Student: The target is the sodium-type polar flagellar protein MotX, from Gammaproteobacteria.

Target sequence: MCVDQDVELGLYYMENAAHQGLPAALEQLGRYYSRGTLVQQDKERAIPYLREAAAMGNLNARIQLAELLLRDYGSPLDYEDAYRWLYNSVTADQRTHNRIALLRQGLERRMPENIIARAKRRETFW

Starting minibinder: MSKLEELYAGLKAVLAEAEERFGRSGDGRERERLIKIIRKLRKGLPRLDVLIAKERRERRRRS

The predicted pose of the binder on its target:
């Protein structure tokens, strides 16, 4: 049995886990498409995987999504959600905290002030 | 890091998350879906580990 079959099976399991809504699997597939690891590189195809993982709270996906958006991949329609998710992210790691702050600043430069303010409001739904 | 090593690391992270969610879940359908994923990953990860060891030996011979 060749190594390519085991890689294909592992990718199949990763895709199945992502389909079941596991944020770690969604983040991994987003990473694979963004970097061209194990799959043909396609940064636009990475966006929906990273967006779904980010919405579910995966911090690495939030960071990667913002990085792609700031490189003009995906849609400006995603800037508000990406900003809100980063704004609501907490980390004890100072390096990651600083990286999140820089990404928020980058997104702010592309967003109207009223949209920034809206993204900072608490997600209470009353 | 080789492509096989990256896949292994990613699947380990998925397994850890699936096991955590399984332990916290009270929904029988969710638990059933998760245990299927967990069983497959627990079986497949040792196989990938063997292949990674073979890959590393081959790299050392060529260097």
């Amino acid at each position: 049995m060749c190594v390519d079959q085991d890689v294909e099976l592992g990718l199949y399991y990763m895709e199945n886990a992502a389909h079941q809504g596991l944020p770690a699997a969604l983040e991994q597939l987003g990473r694979y498409y963004s970097r061209g690891t194990l799959v043909q590189q396609d940064k636009e195809r990475a966006i929906p995987y990273l967006r779904e993982a980010a919405a579910m709270g995966n911090l690495n996906a939030r960071i990667q999504l913002a990085e792609l958006l700031l490189r003009d991949y995906g849609s400006p329609l995603d800037y508000e959600d990406a900003y809100r998710w980063l704004y609501n992210s907490v980390t004890a790691d100072q390096r990651t905290h600083n990286r999140i702050a820089l990404l928020r600043q980058g997104l702010e430069r592309r967003m109207p002030e009223n949209i920034i303010a809206r993204a900072k409001r608490r997600e209470t739904f009353w | 890091m080789s492509k096989l090593e990256e896949l292994y690391a990613g699947l380990k992270a998925v397994l850890a998350e699936a096991e955590e969610r399984f332990g916290r879940s009270g929904d029988g359908r969710e638990r059933e879906r998760l245990i299927k994923i967990i069983r497959k990953l627990r079986k497949g990860l040792p196989r990938l580990d063997v292949l990674i060891a073979k890959e590393r030996r081959e790299r050392r011979r060529r260097s």

Tutor: All structures and binding effects discussed here are computational predictions, not measurements.

Student: What happens with L4V? Leu4, in the binder's first helix, rests against the target's Val3.

Tutor: The mutant outperforms the starting design in silico and becomes the baseline. Val4 meets target Val7 instead. Binder Lys3 gains a hydrogen bond to the backbone of target Gly36, and binder Glu6 a salt bridge with target Arg35, while binder Leu51 leaves target Asp6. The shorter side chain may let the helix settle differently, though the contacts give no single cause.

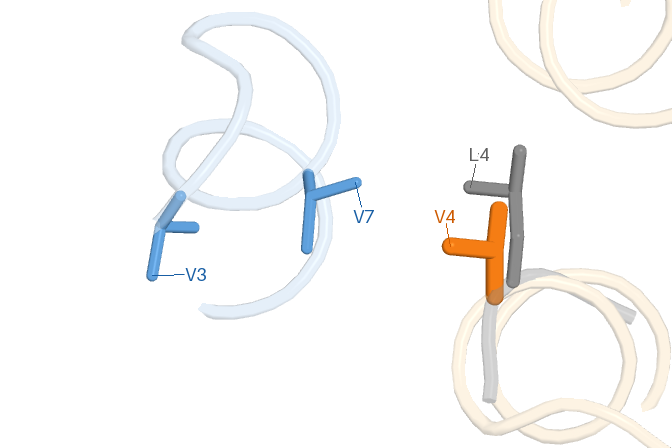
L4V beside target Val3 and Val7, with the old side chain in gray, the new one in orange and target residues in blue. Only one of the repeated predictions is pictured each time, with dashes for its possible hydrogen bonds; the text counts only contacts that most of the models share.

Student: And L7E? Binder Leu7 lies against the target's Val7, Gly10, Tyr32 and Leu38.

Tutor: It underperforms in silico, so leucine stays. Glu7 keeps the other contacts but loses Tyr32, and it hydrogen-bonds to the backbone of target Leu11. That bond probably cannot repay the cost of taking a carboxylate out of water and placing it among largely nonpolar neighbours.

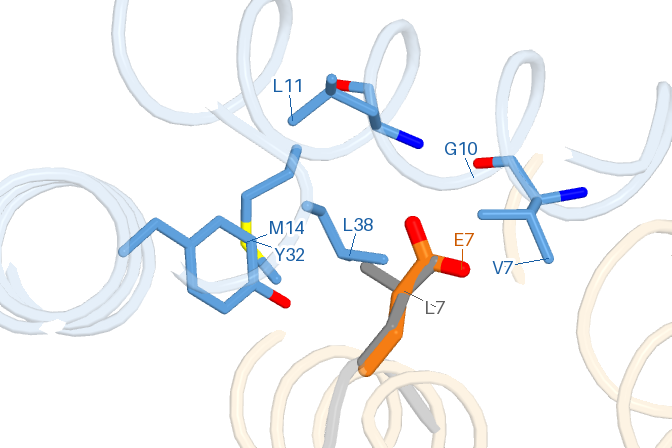
L7E among target Val7, Gly10, Leu11, Met14, Tyr32 and Leu38.

Student: What about F22Y, where the binder's Phe22 makes no lasting contact with the target?

Tutor: The prediction is essentially unchanged, and the mutation is dropped. Tyr22 also stays clear of the target, so its hydroxyl has no partner there. The salt bridge from binder Glu6 to target Arg35 disappears at no evident cost.

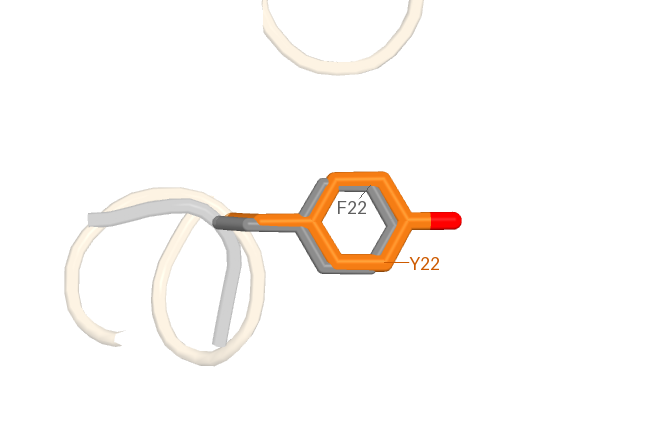
F22Y, with no target residue near enough to be drawn.

Student: How does G44F fare? Gly44, in the binder's second helix, has no consistent contact with the target.

Tutor: This mutant outperforms the baseline in silico, so Phe44 is carried forward alongside Val4. The ring lies against target Leu9, Gly10 and Tyr13. Binder Leu41 now reaches Tyr13 too, and binder Leu51 returns to target Asp6, although binder Lys3 and Val4 lose some contacts. A side chain here probably fills space that glycine leaves empty, and replacing flexible glycine may also steady the helix.

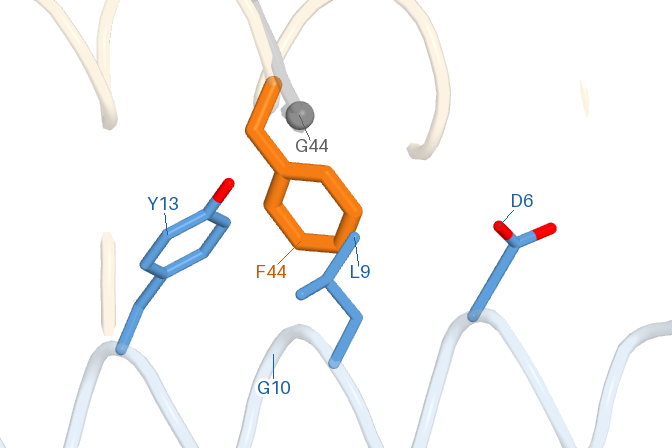
G44F facing target Asp6, Leu9, Gly10 and Tyr13.

Student: Suppose F44N replaces that ring, which covers target Leu9, Gly10 and Tyr13, with a small amide?

Tutor: The two come out about level in silico, and Phe44 stays. Asn44 still touches Tyr13 and hydrogen-bonds to the backbone of target Asp6, while binder Glu6 gains contacts with target Tyr32, Arg35 and Thr37. These may offset the lost packing. An aromatic ring does not appear essential.

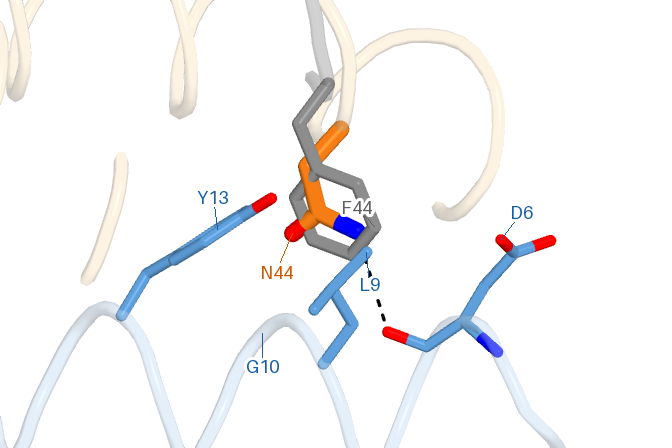
F44N with target Asp6, Leu9, Gly10 and Tyr13.

Student: What does V14A do? Val14, in the binder's first helix, nestles against target Met14, Ala24 and Ala25.

Tutor: In silico, the mutant underperforms, and Val14 is retained. Ala14 only grazes those residues, along with target Ala17 and Leu22, and binder Ile37 loses its contact with Leu22. A lone methyl group probably leaves this nonpolar hollow underfilled, and contacts gained elsewhere do not make up for it.

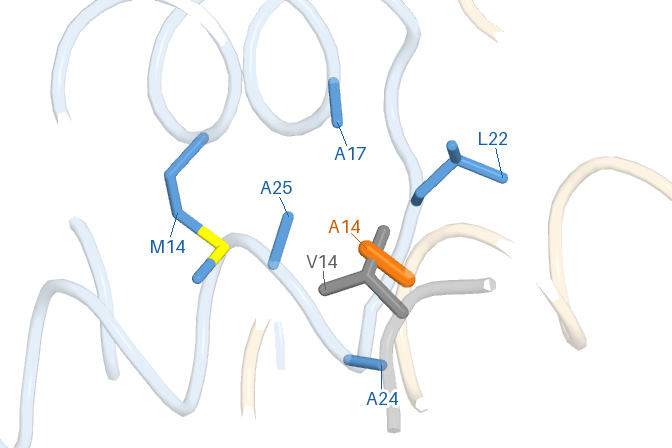
V14A amid target Met14, Ala17, Leu22, Ala24 and Ala25.

Student: And R47Y? Arg47, in the binder's second helix, leans on target Asp6 and forms a salt bridge with it.

Tutor: It matches the baseline in silico, which keeps Arg47. Tyr47 also lies against Asp6 and offers it a hydrogen bond. A neutral donor seems able to stand in for the charge pair, perhaps because water weakens exposed salt bridges.

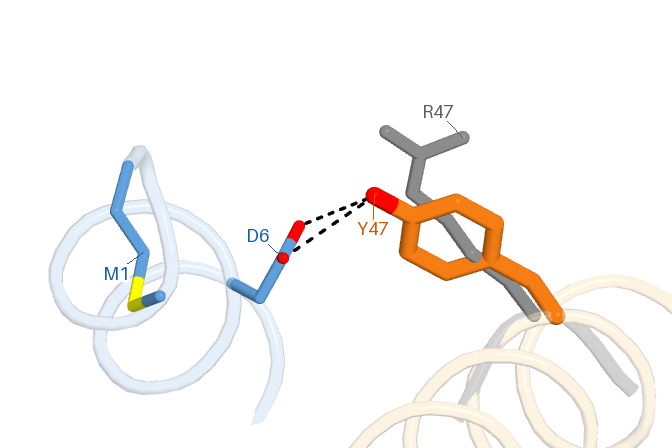
R47Y near target Met1 and Asp6.

Student: Binder Arg33 just brushes target Gln20. What comes of R33I?

Tutor: There is no appreciable change in silico, so it is not adopted. Ile33 sits more firmly against Gln20, but nonpolar contact with a polar residue at the edge of the site presumably earns little.

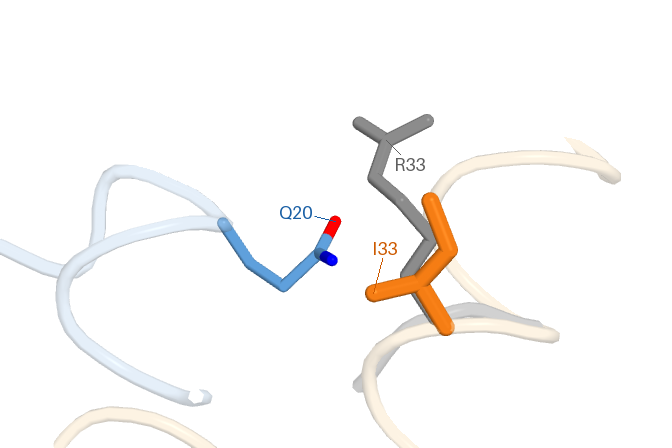
R33I next to target Gln20.

Student: How about F44L, again replacing the ring that meets target Leu9, Gly10 and Tyr13?

Tutor: Leucine performs on a par with phenylalanine in silico, and the baseline stands. Leu44 keeps Leu9 and Tyr13 and trades Gly10 for target Asp6. An aliphatic side chain apparently covers this surface adequately.

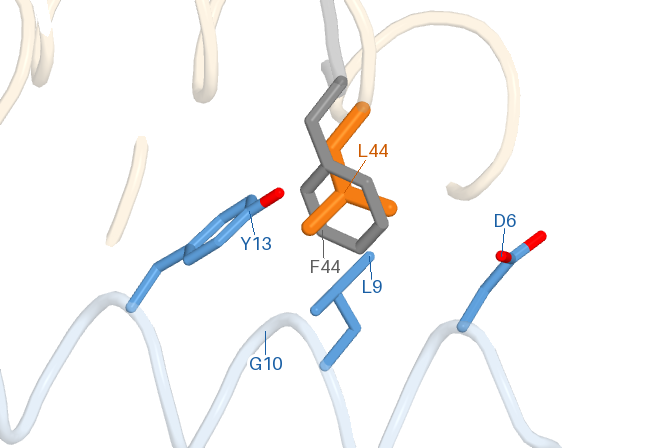
F44L alongside target Asp6, Leu9, Gly10 and Tyr13.

Student: In the current baseline, binder Val4 only skims target Val3 and Val7. What does V4I change?

Tutor: Very little in silico, so Val4 remains. Ile4 makes fuller contact with Val3, as the original leucine does, yet holds level with valine. Touching Val3 therefore does not explain the earlier difference. Valine and isoleucine both branch close to the backbone, which might matter, but that is a guess.

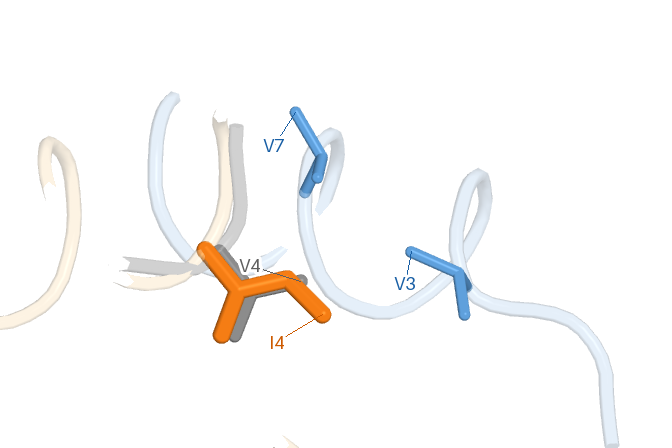
V4I beside target Val3 and Val7.

Student: K3E reverses a charge in the binder's first helix, where Lys3 rests on target Leu38. What follows?

Tutor: The result is a tie in silico, and Lys3 is kept. Glu3 still touches Leu38, hydrogen-bonds to its backbone and reaches target Thr37. Either residue can lay its hydrocarbon stem against this loop, which may be why the sign of the charge matters little.

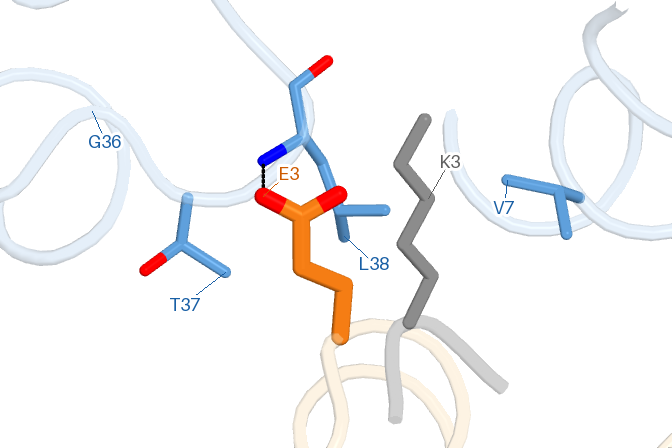
K3E with target Val7, Gly36, Thr37 and Leu38.

Student: What of L11M? The binder's Leu11 contacts target Gly10 and Met14.

Tutor: It neither outperforms nor underperforms in silico, so leucine stays. Met11 preserves those contacts and extends to target Tyr13, while binder Leu41 loses touch with that tyrosine. One nonpolar contact may simply be replacing another.

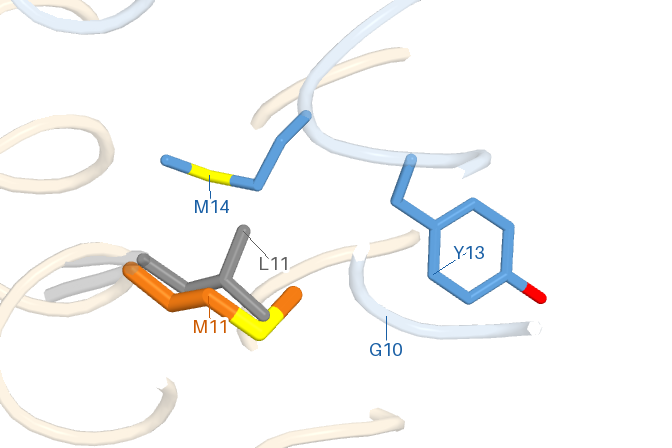
L11M against target Gly10, Tyr13 and Met14.

Student: And L7V? Binder Leu7 now sits against target Val7, Gly10 and Leu38.

Tutor: The mutant is comparable to the baseline in silico and is set aside. The new valine holds Gly10 and Leu38 but no longer reaches target Val7, which binder Lys3 picks up. This spot seems to tolerate a smaller side chain that is still nonpolar.

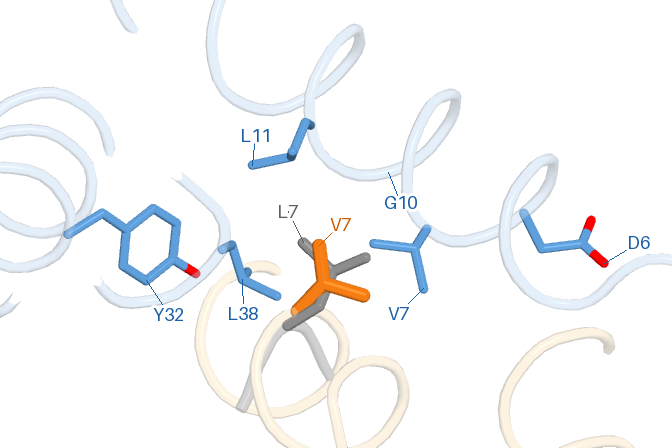
L7V among target Asp6, Val7, Gly10, Leu11, Tyr32 and Leu38.

Student: What if L7Y puts tyrosine in place of the same leucine, against target Val7, Gly10 and Leu38?

Tutor: That underperforms by a wide margin in silico, and Leu7 stays. The prediction finds no reliable arrangement for the complex, so there are no new contacts to interpret. Plausibly, the long, rigid side chain and its polar tip cannot fit where leucine and valine do.

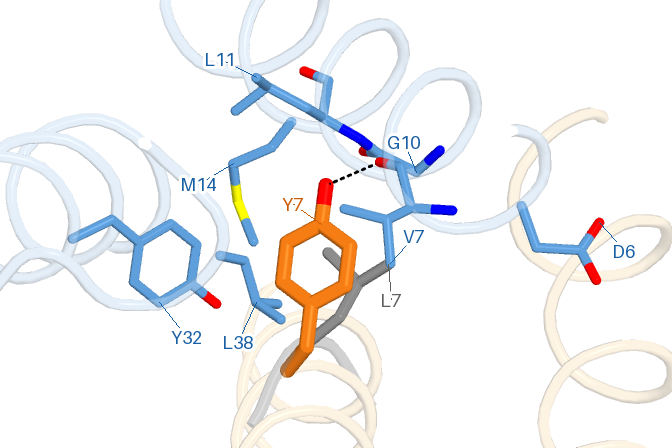
L7Y with target Asp6, Val7, Gly10, Leu11, Met14, Tyr32 and Leu38.

Student: How does V50L do? Val50, in the binder's second helix, does not regularly touch the target.

Tutor: It makes no real difference in silico and is not carried forward. Leu50 finds no stable contact either, so the added carbon probably contributes nothing to the interface.

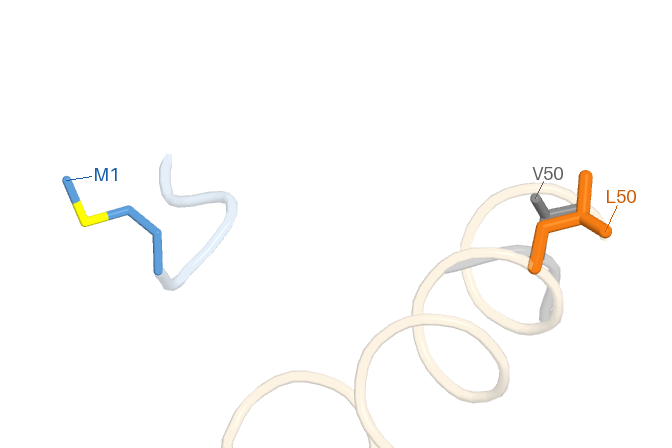
V50L in the vicinity of target Met1.

Student: And R21L, given that binder Arg21 lies against target Pro23?

Tutor: Performance in silico is much the same, leaving Arg21 in place. Leu21 gives up Pro23 and only lightly meets target Leu22. The proline contact looks dispensable, perhaps because it is peripheral.

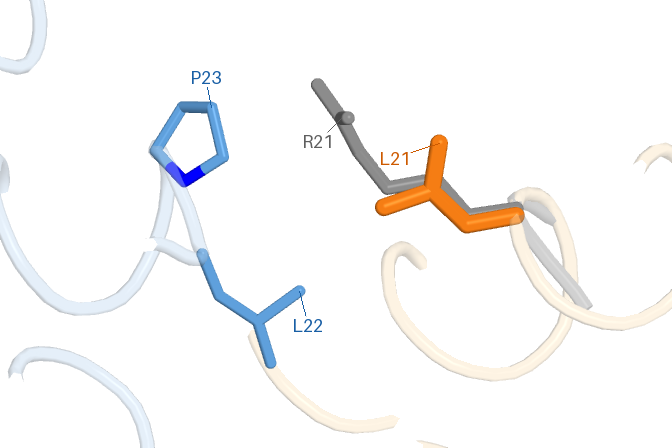
R21L near target Leu22 and Pro23.

Student: What happens when F44V puts valine where the ring contacts target Leu9, Gly10 and Tyr13?

Tutor: Valine keeps pace in silico, though Phe44 remains in the baseline. Val44 reaches the same target residues. Phenylalanine, asparagine, leucine and valine all touch Tyr13 and perform similarly, which suggests that having a side chain here matters more than its exact chemistry.

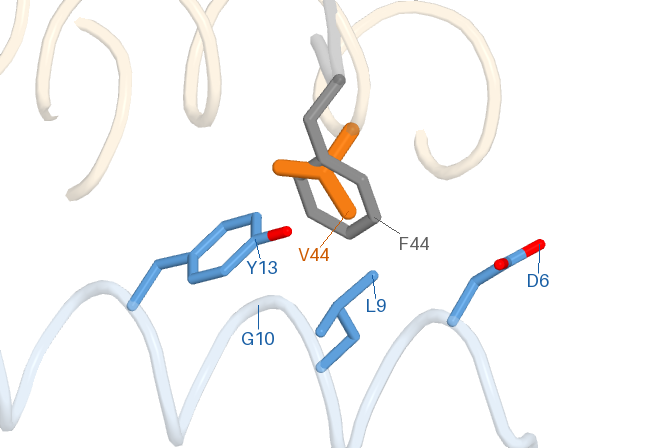
F44V opposite target Asp6, Leu9, Gly10 and Tyr13.

Student: What about E17Q? Binder Glu17 touches target Pro23 and Ala24 and hydrogen-bonds to the backbone of Ala24.

Tutor: The outcome in silico is about even, so Glu17 is kept. Gln17 preserves the Ala24 contact and hydrogen bond, and swaps Pro23 for target Leu22. A neutral amide can also pair with the backbone, so the charge seems unnecessary.

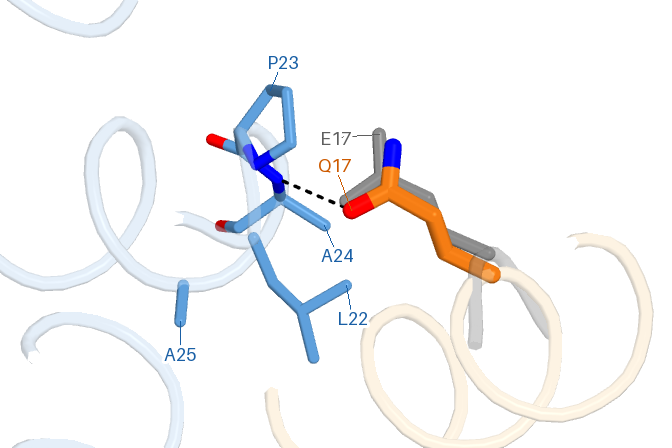
E17Q beside target Leu22, Pro23, Ala24 and Ala25.

Student: Which design is best overall?

Tutor: The one carrying L4V and G44F. It far outperforms the starting design in silico, and its interface is predicted with confidence.

Final sequence: MSKVEELYAGLKAVLAEAEERFGRSGDGRERERLIKIIRKLRKFLPRLDVLIAKERRERRRRS

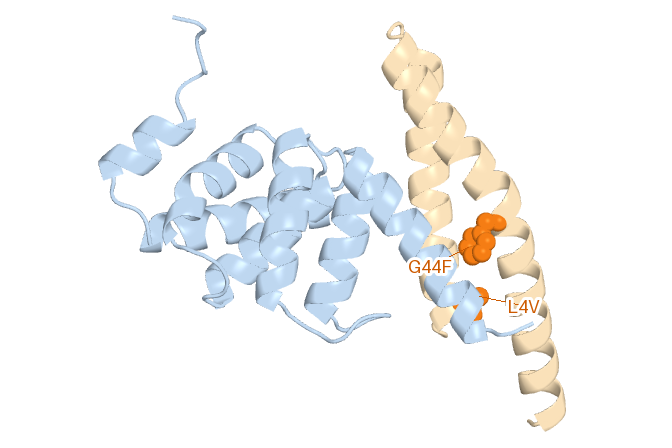
The whole final complex, with the target in pale blue, the binder in pale orange and the side chains that differ from the start as orange spheres.

Student: So what does this target want from a binder?

Tutor: The predictions favor well-fitted, mostly nonpolar packing from both binder helices. Position 7 does best with leucine or valine, over target Gly10 and Leu38. Position 14 favors valine over alanine against target Met14, Ala24 and Ala25. Between them, position 11 accepts leucine or methionine. Position 44 benefits from a side chain that reaches target Tyr13, whether aromatic, aliphatic or a small amide. At position 4, valine is preferred to leucine, and isoleucine does as well as valine, for unclear reasons.

Binder Leu34, Ile37, Lys40, Leu41 and Leu51 extend the modelled interface over target Leu22, Ala17, Gln20, Tyr13 and Asp6, but no mutant tests their importance. The polar contacts look more forgiving: position 17 bonds to the backbone of target Ala24 as glutamate or glutamine, and position 47 engages target Asp6 as arginine or tyrosine. The mutations at binder positions 3, 21, 22, 33 and 50 bring no predicted gain.

Above all, the predictions favor avoiding a negative charge or a bulky tyrosine at position 7, a side chain as small as alanine at position 14, and glycine at position 44.